Student: What chemical problem does this site pose for a minibinder? The target is a DUF3833 domain-containing protein from Sphingomonas.

Target sequence: MVLDRGRCCRAVGLSALTLVISSCASIGPSARLDAPAPVFAPLAFFTGHSVGEGVLRVTLSHARRVHVVSDGEVDPDGTLVLVQHVKEGSKPPRERTWHMRELGGGRFAVSLSDAIGPVEADVAGNRLHLRFRGKGGLGIEQWIYRQPGGDTALNRMVVRKFGLPVASLRETIRQVP

Starting binder: NLLDLFDEYDEDEDDPDDIEFNRFSKFMKKVLKAEEKEQKKKKSKSSSKSSGIKDILAIFAKLLKEELKDFYIF

Tutor: The site mixes nonpolar side chains, many on strands, with arginines and lysines. A binder has to cover the greasy surface while accommodating the charges around it. The starting design brings its second and third helices and its C-terminal tail to the task. All structures and binding outcomes here are computed predictions, not measurements.

Student: Should K29M be avoided?

Tutor: Not necessarily; it is predicted to be neutral. Lys29, in the binder's second helix, only grazes target Leu60, whereas methionine packs against it. That extra nonpolar contact brings no clear benefit, so the starting design remains the baseline.

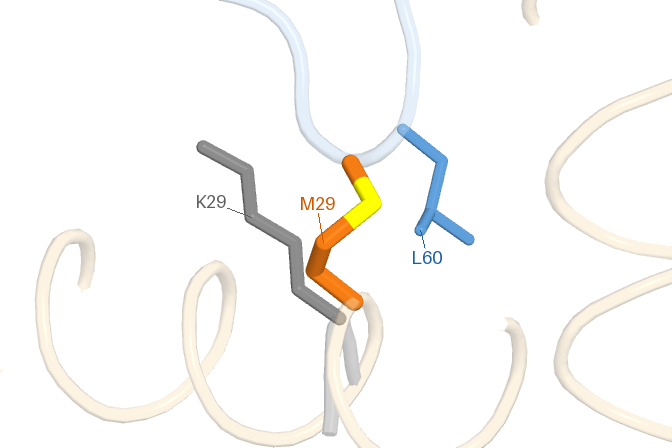
K29M beside target Leu60, with the old side chain gray, the new one orange and the target blue. Dashes in these pictures mark polar contacts in a single prediction; the description keeps to bonds found in a majority of the models.

Student: Is binding gained or reduced with D15N, K65L and Y72D?

Tutor: Neither; predicted binding is about the same. In a binder loop, Asn15 gives up salt bridges to target Arg32 and Arg170, while third-helix position 65 still touches target Leu60. In the tail, Asp72 trades tyrosine's packing on target Lys91 and Arg94 for a salt bridge to Arg94, but sits near the target's negative Glu88. Gains and losses may cancel. The baseline stays.

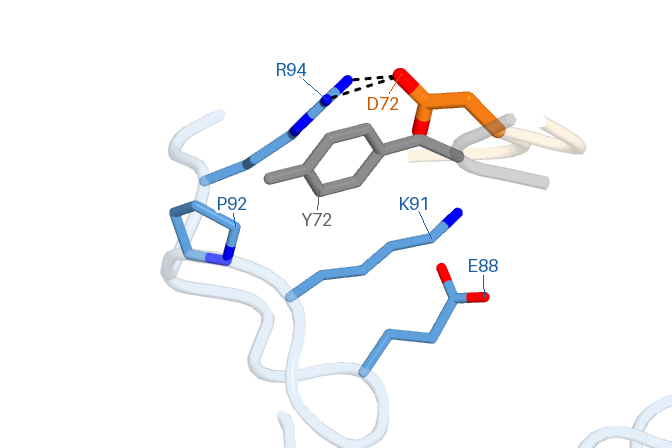
Y72D with target Glu88, Lys91, Pro92 and Arg94.

Student: What is the net effect of giving the baseline F74Y?

Tutor: A net gain in predicted binding. The binder's last residue, Phe74, lies against target Val66, Val68, Val86, Arg96, Met157 and Leu169. Tyrosine adds a hydroxyl and is modelled against target Val86, Glu88 and Arg96, a more polar setting. It loses nonpolar contacts, so the contacts alone do not explain the gain. This design becomes the baseline.

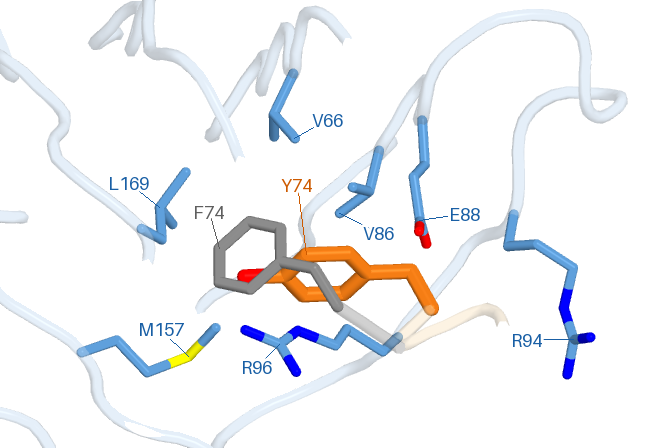
F74Y with target Val66, Val86, Glu88, Arg94, Arg96, Met157 and Leu169.

Student: How would you describe the impact of D12E, E20D and L68Y?

Tutor: Strongly negative, most likely: the prediction finds no reliable placement for the binder. In the baseline, binder Asp12 hardly meets the target, Glu20 pairs with target Arg160, and third-helix Leu68 rests on target Val58, Thr59 and Val166. Tyrosine may be too bulky there, though the three changes cannot be separated. None is kept.

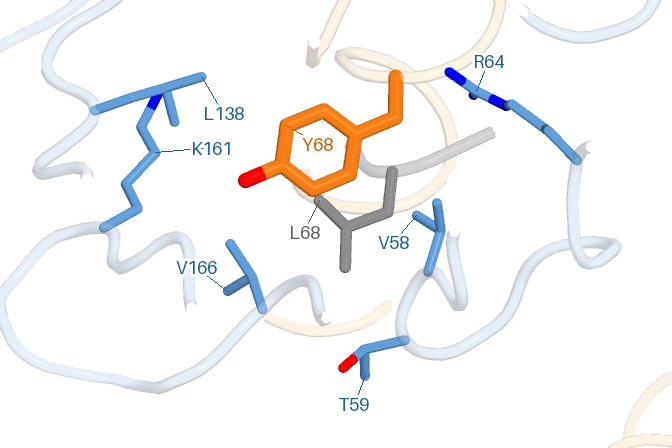
L68Y with target Val58, Thr59, Arg64, Leu138, Lys161 and Val166.

Student: Should F6R, L68V and Y72W be avoided?

Tutor: As a set, yes; predicted binding drops. Binder position 6 makes no lasting contact either way. The shorter Val68 keeps target Val58 but loses Thr59 and Val166, while binder Trp72 leaves target Glu88 and lies against Lys91, Pro92 and Arg94. The binder also shifts. Thinner packing at 68 may contribute, and the baseline stays.

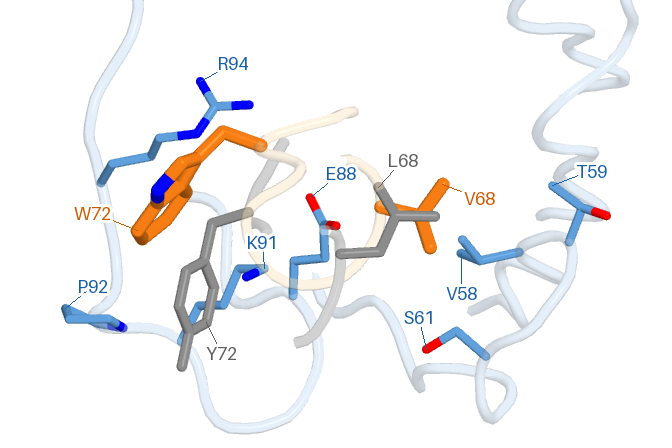
L68V and Y72W with target Val58, Thr59, Glu88, Lys91, Pro92 and Arg94.

Student: Is binding gained or reduced with Y9Q, M28K and Y72G?

Tutor: Greatly reduced in the prediction, with no dependable bound arrangement. Binder Tyr9 has no stable contact to lose, but Met28 covers target Thr59 and Leu60, and binder Tyr72 leans on target Glu88 and Lys91. A charge beside a leucine and a floppier tail could each be costly. The changes are dropped.

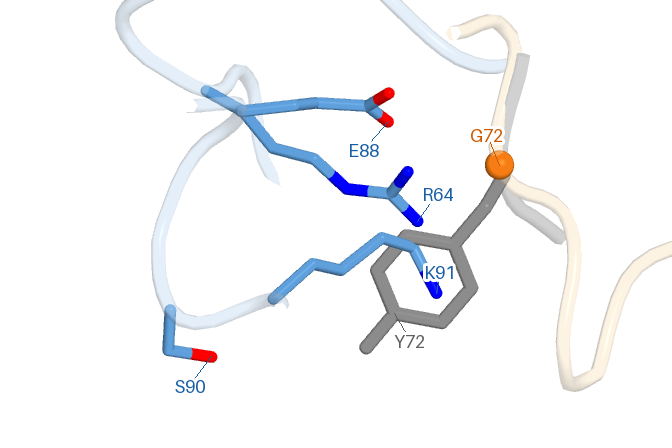
Y72G with target Arg64, Glu88, Ser90 and Lys91.

Student: What is the net effect of D17N?

Tutor: No net effect is predicted. Near the start of the binder's second helix, Asp17 touches target Pro29, whereas asparagine meets target Trp143 and Val158. Being uncharged but still polar, it may gain little from these nonpolar neighbours. The baseline keeps Asp17.

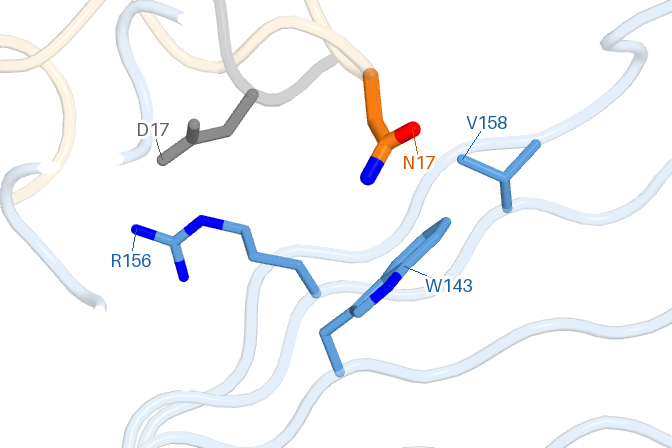
D17N with target Trp143, Arg156 and Val158, the old binder laid onto the new pose.

Student: How would you describe the impact of F24W, L32K and L68F?

Tutor: Very negative, most likely, and the modelled placement is too uncertain to give new contacts. All three positions pack in the baseline: Phe24 on target Thr59, Leu164 and Pro165, Leu32 on target Leu60, and Leu68 on target Val58, Thr59 and Val166. Larger rings may crowd these spots, and lysine is a poor partner for leucine. Nothing carries forward.

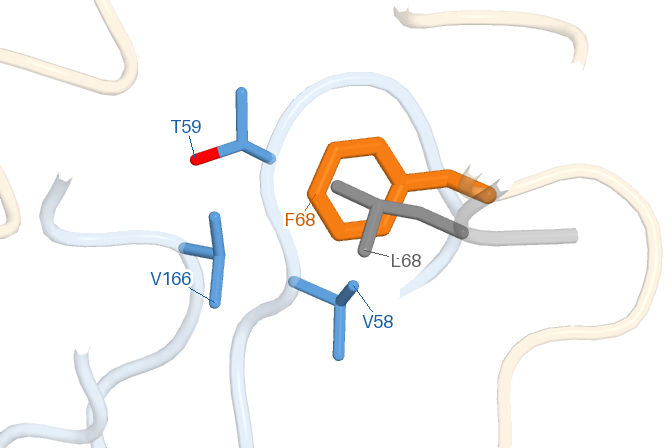
L68F with target Val58, Thr59 and Val166, the variant laid onto the earlier design's pose.

Student: Should E20A, S48G and Y72P be avoided?

Tutor: No, together they boost predicted binding. Binder Ala20 gives up the salt bridge to target Arg160, and loop position 48 has no steady contact before or after. Pro72 lies against target Lys91 and Arg94, where tyrosine meets Glu88 and Lys91. Proline restricts the backbone and may steady the tail, though no change here is isolated.

The binder shifts, and its Tyr74 now sits among target Val66, Val68, Met157 and Leu169, hydrogen bonding to Asn155 and Glu171. That setting suits both ring and hydroxyl. All three changes join the baseline.

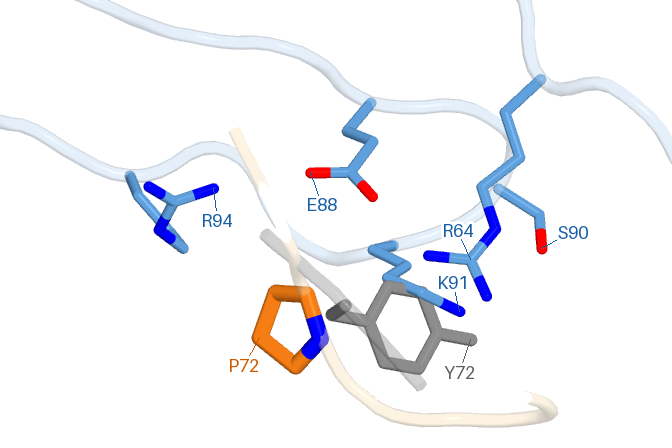
Y72P with target Arg64, Glu88, Ser90, Lys91 and Arg94.

Student: Is binding gained or reduced with A20G, F71W and Y74H?

Tutor: Sharply reduced, by prediction, and no trustworthy complex emerges. Binder Ala20 only brushes target Pro165, but glycine can weaken a helix. Binder Phe71 fits against target Lys135, Gly136 and Leu138, where tryptophan may be too large. Histidine may reproduce neither Tyr74's packing nor its hydrogen bonds. The baseline stands.

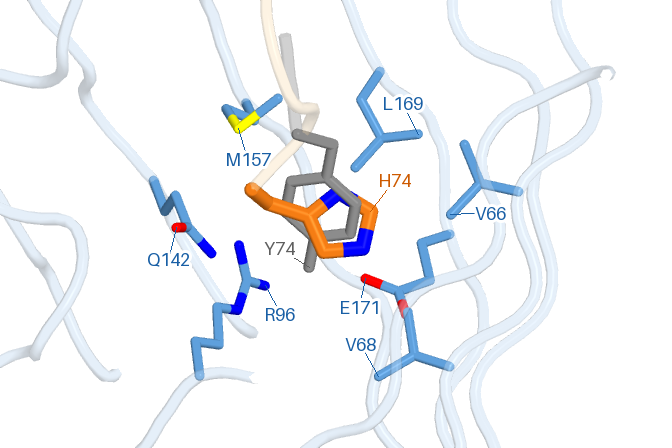
Y74H with target Val66, Val68, Arg96, Met157, Leu169 and Glu171, the variant laid onto the earlier design's pose.

Student: What is the net effect of altering the baseline with F21L, D70E and I73Y?

Tutor: A large net loss in predicted binding, with the binder's position unresolved. Its Asp70 is peripheral, but its Phe21 spans target residues 57 to 59 and 166 to 168, and its Ile73 nestles among target Leu56, Val58, Leu138, Val159 and Ala167. Leucine may underfill the first site, and tyrosine may overfill the second. The design is set aside.

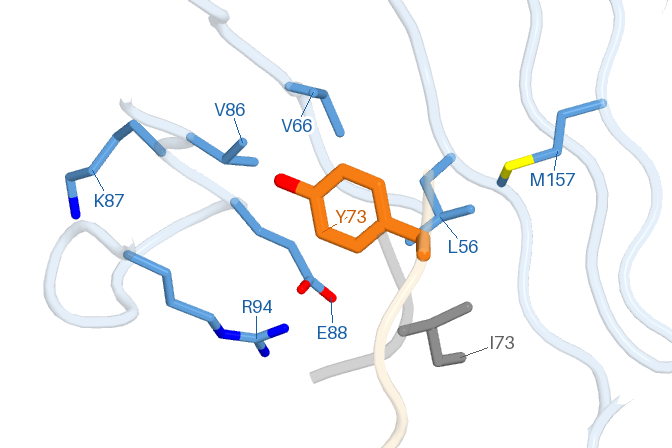
I73Y with target Leu56, Val66, Val86, Glu88, Arg94 and Met157.

Student: How would you describe the impact of E8K, K65M and D70F?

Tutor: Negative, most likely, according to the prediction. Binder position 8 has no regular partner either way, Met65 touches target Leu60 as lysine does, and Phe70, like aspartate, only skims target Lys91. These contacts do not explain the loss, although removing acidic residues could be unhelpful against so basic a site. The baseline is unchanged.

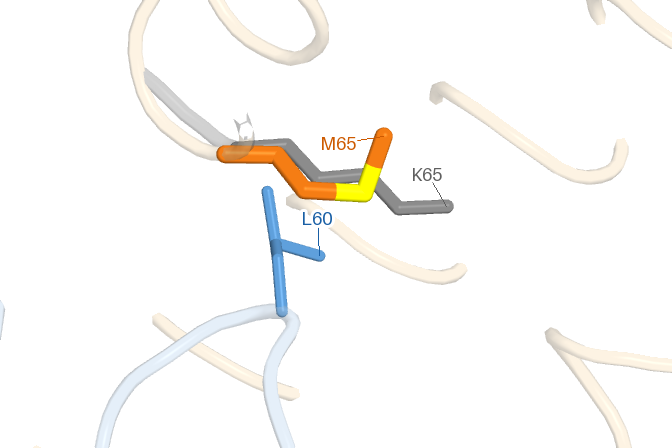
K65M beside target Leu60.

Student: Should D70G be avoided?

Tutor: Not necessarily; it is modelled as neutral. Binder Asp70 scarcely reaches target Arg64 and Lys91, and glycine keeps a faint contact with Lys91. This single change suggests that the side chain at 70 contributes little. It is not adopted.

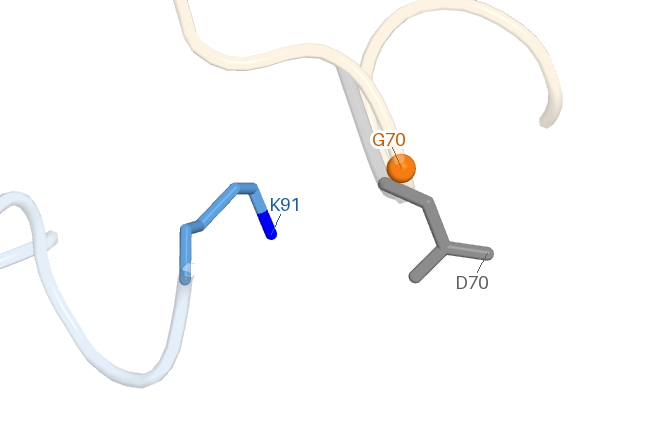
D70G beside target Lys91.

Student: Is binding gained or reduced with D17V, R23A and S25D?

Tutor: Gained, in the prediction. All three lie in the binder's second helix. In this baseline Asp17 touches target Trp143 and Val158; valine keeps both and adds Arg156, Met157 and Ser168, plausibly because a nonpolar side chain suits that surface. Binder Ala23 just reaches target Val20, where arginine has no steady contact. Binder Asp25 keeps serine's hydrogen bond to target Thr59 and adds one to the backbone of Leu60, a natural role for a carboxylate. The credit belongs to the set, which enters the baseline.

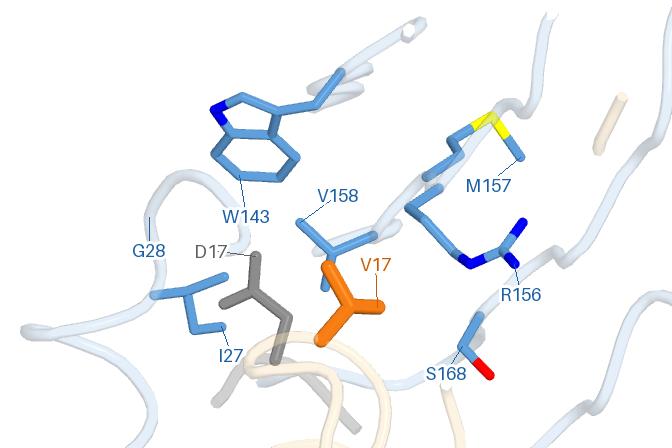
D17V with target Trp143, Arg156, Met157, Val158 and Ser168.

Student: What is the net effect of E11Q?

Tutor: No net effect on binding is expected. Glu11, in a binder loop, forms a salt bridge with target Arg32, and glutamine loses it. Such pairs often contribute little when water competes for them, which may apply here. The baseline keeps Glu11.

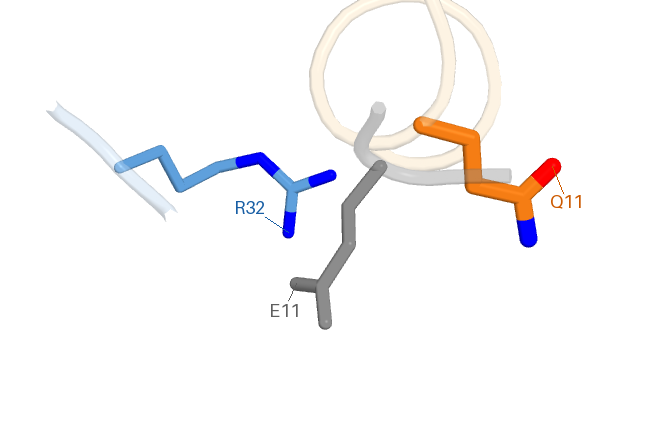
E11Q with target Arg32.

Student: How would you describe the impact of L32M, P72Q and Y74H?

Tutor: Most likely very negative for predicted binding. Binder Met32 still meets target Leu60, and Gln72 still meets target Lys91 and Arg94. His74, however, leaves tyrosine's pocket and its hydrogen bonds to target Asn155 and Glu171, moving to Asp114, Phe132, Gly134 and Ile140 as the binder shifts. Both designs with Y74H fare much worse, which casts suspicion on it without isolating it. The baseline holds.

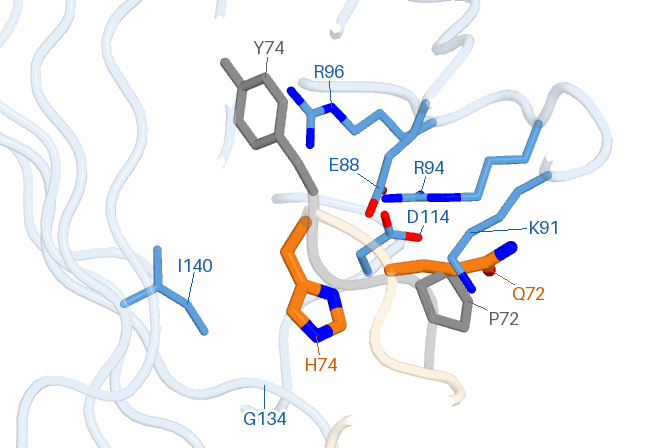
Y74H and P72Q with target Glu88, Lys91, Arg94, Arg96, Asp114, Gly134 and Ile140.

Student: Should L5I, I19K and M28L be avoided?

Tutor: Not necessarily; computed binding is about the same. Binder positions 5 and 19 stay essentially off the interface, with Ile5 just grazing target Arg174. Leu28 covers target Leu60 as methionine does, so either nonpolar side chain seems to serve. These changes are not retained.

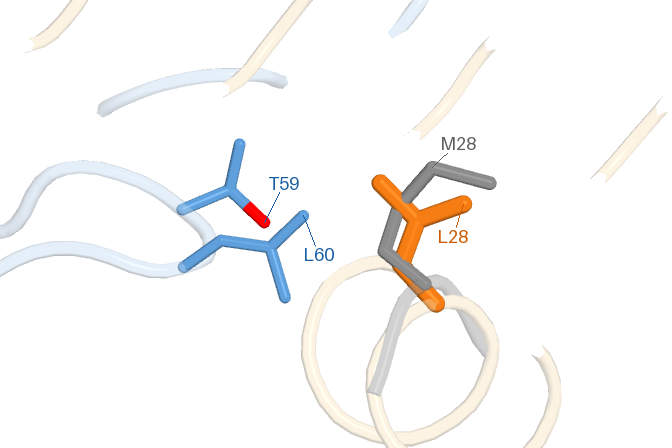
M28L with target Thr59 and Leu60.

Student: Is binding gained or reduced with D18E, F21Y and P72G?

Tutor: Reduced, as predicted. Binder Glu18 keeps the salt bridge to target Arg57 but loses the one to Arg170. Binder Tyr21 preserves phenylalanine's packing and adds hydrogen bonds to the backbone of target Val58 and Thr59. Gly72 gives up proline's packing on target Lys91 and Arg94. A looser tail or the lost charge pair may outweigh the new bonds, and the baseline stays.

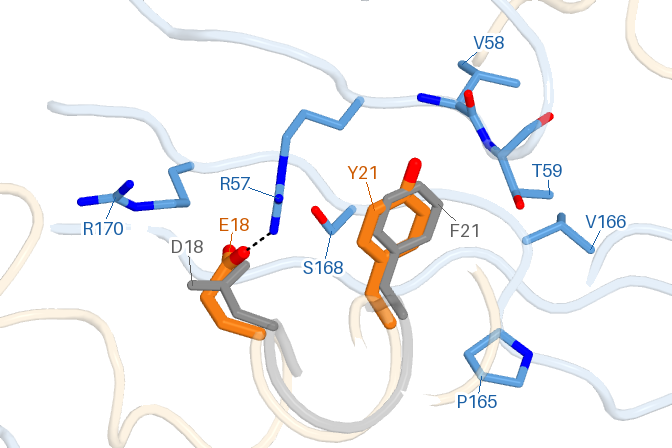
F21Y and D18E with target Arg57, Val58, Thr59, Val166, Ser168 and Arg170.

Student: Which design is best overall?

Tutor: The one carrying D17V, E20A, R23A, S25D, S48G, Y72P and F74Y. It is predicted to bind far better than the start, with a confidently modelled interface.

Final binder: NLLDLFDEYDEDEDDPVDIAFNAFDKFMKKVLKAEEKEQKKKKSKSSGKSSGIKDILAIFAKLLKEELKDFPIY

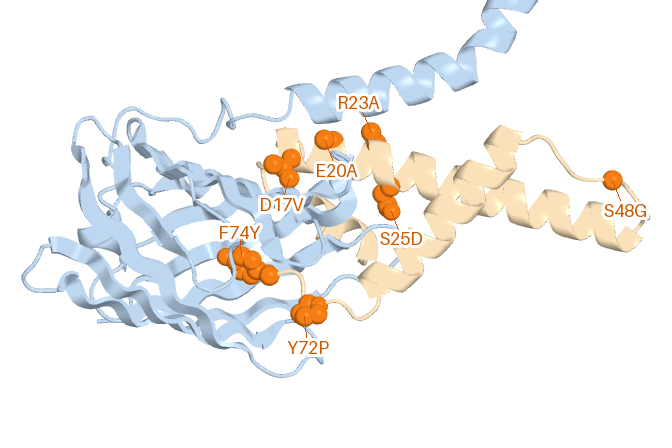
The whole final complex, with the target pale blue, the binder pale orange and side chains that differ from the start as orange spheres.

Student: So what does this target want from a binder?

Tutor: The predictions favor closely fitted nonpolar side chains along the target's strands. On the binder's second helix, that means valine at 17 against target Trp143 and Val158, phenylalanines at 21 and 24 over target Thr59 and Val166, and nonpolar residues at 28 and 32 beside target Leu60. On the third helix, Leu68 spans target Val58 and Val166. In the tail they favor Phe71, proline at 72, aliphatic Ile73 and Tyr74, whose ring packs while its hydroxyl can reach target Asn155 and Glu171. Only F74Y shows a predicted gain on its own.

Among acidic binder residues, the favored design places Asp18 by target Arg57 and Arg170, and Asp25 by target Thr59 and Leu60, while the binder's charge at 11 or 70 seems dispensable. With the caution that these changes come in groups, the predictions favor avoiding larger or smaller replacements for Leu68, bulkier rings at 24, 71 and 73, leucine at 21, lysine at 28 or 32, glycine at 72 and histidine at 74.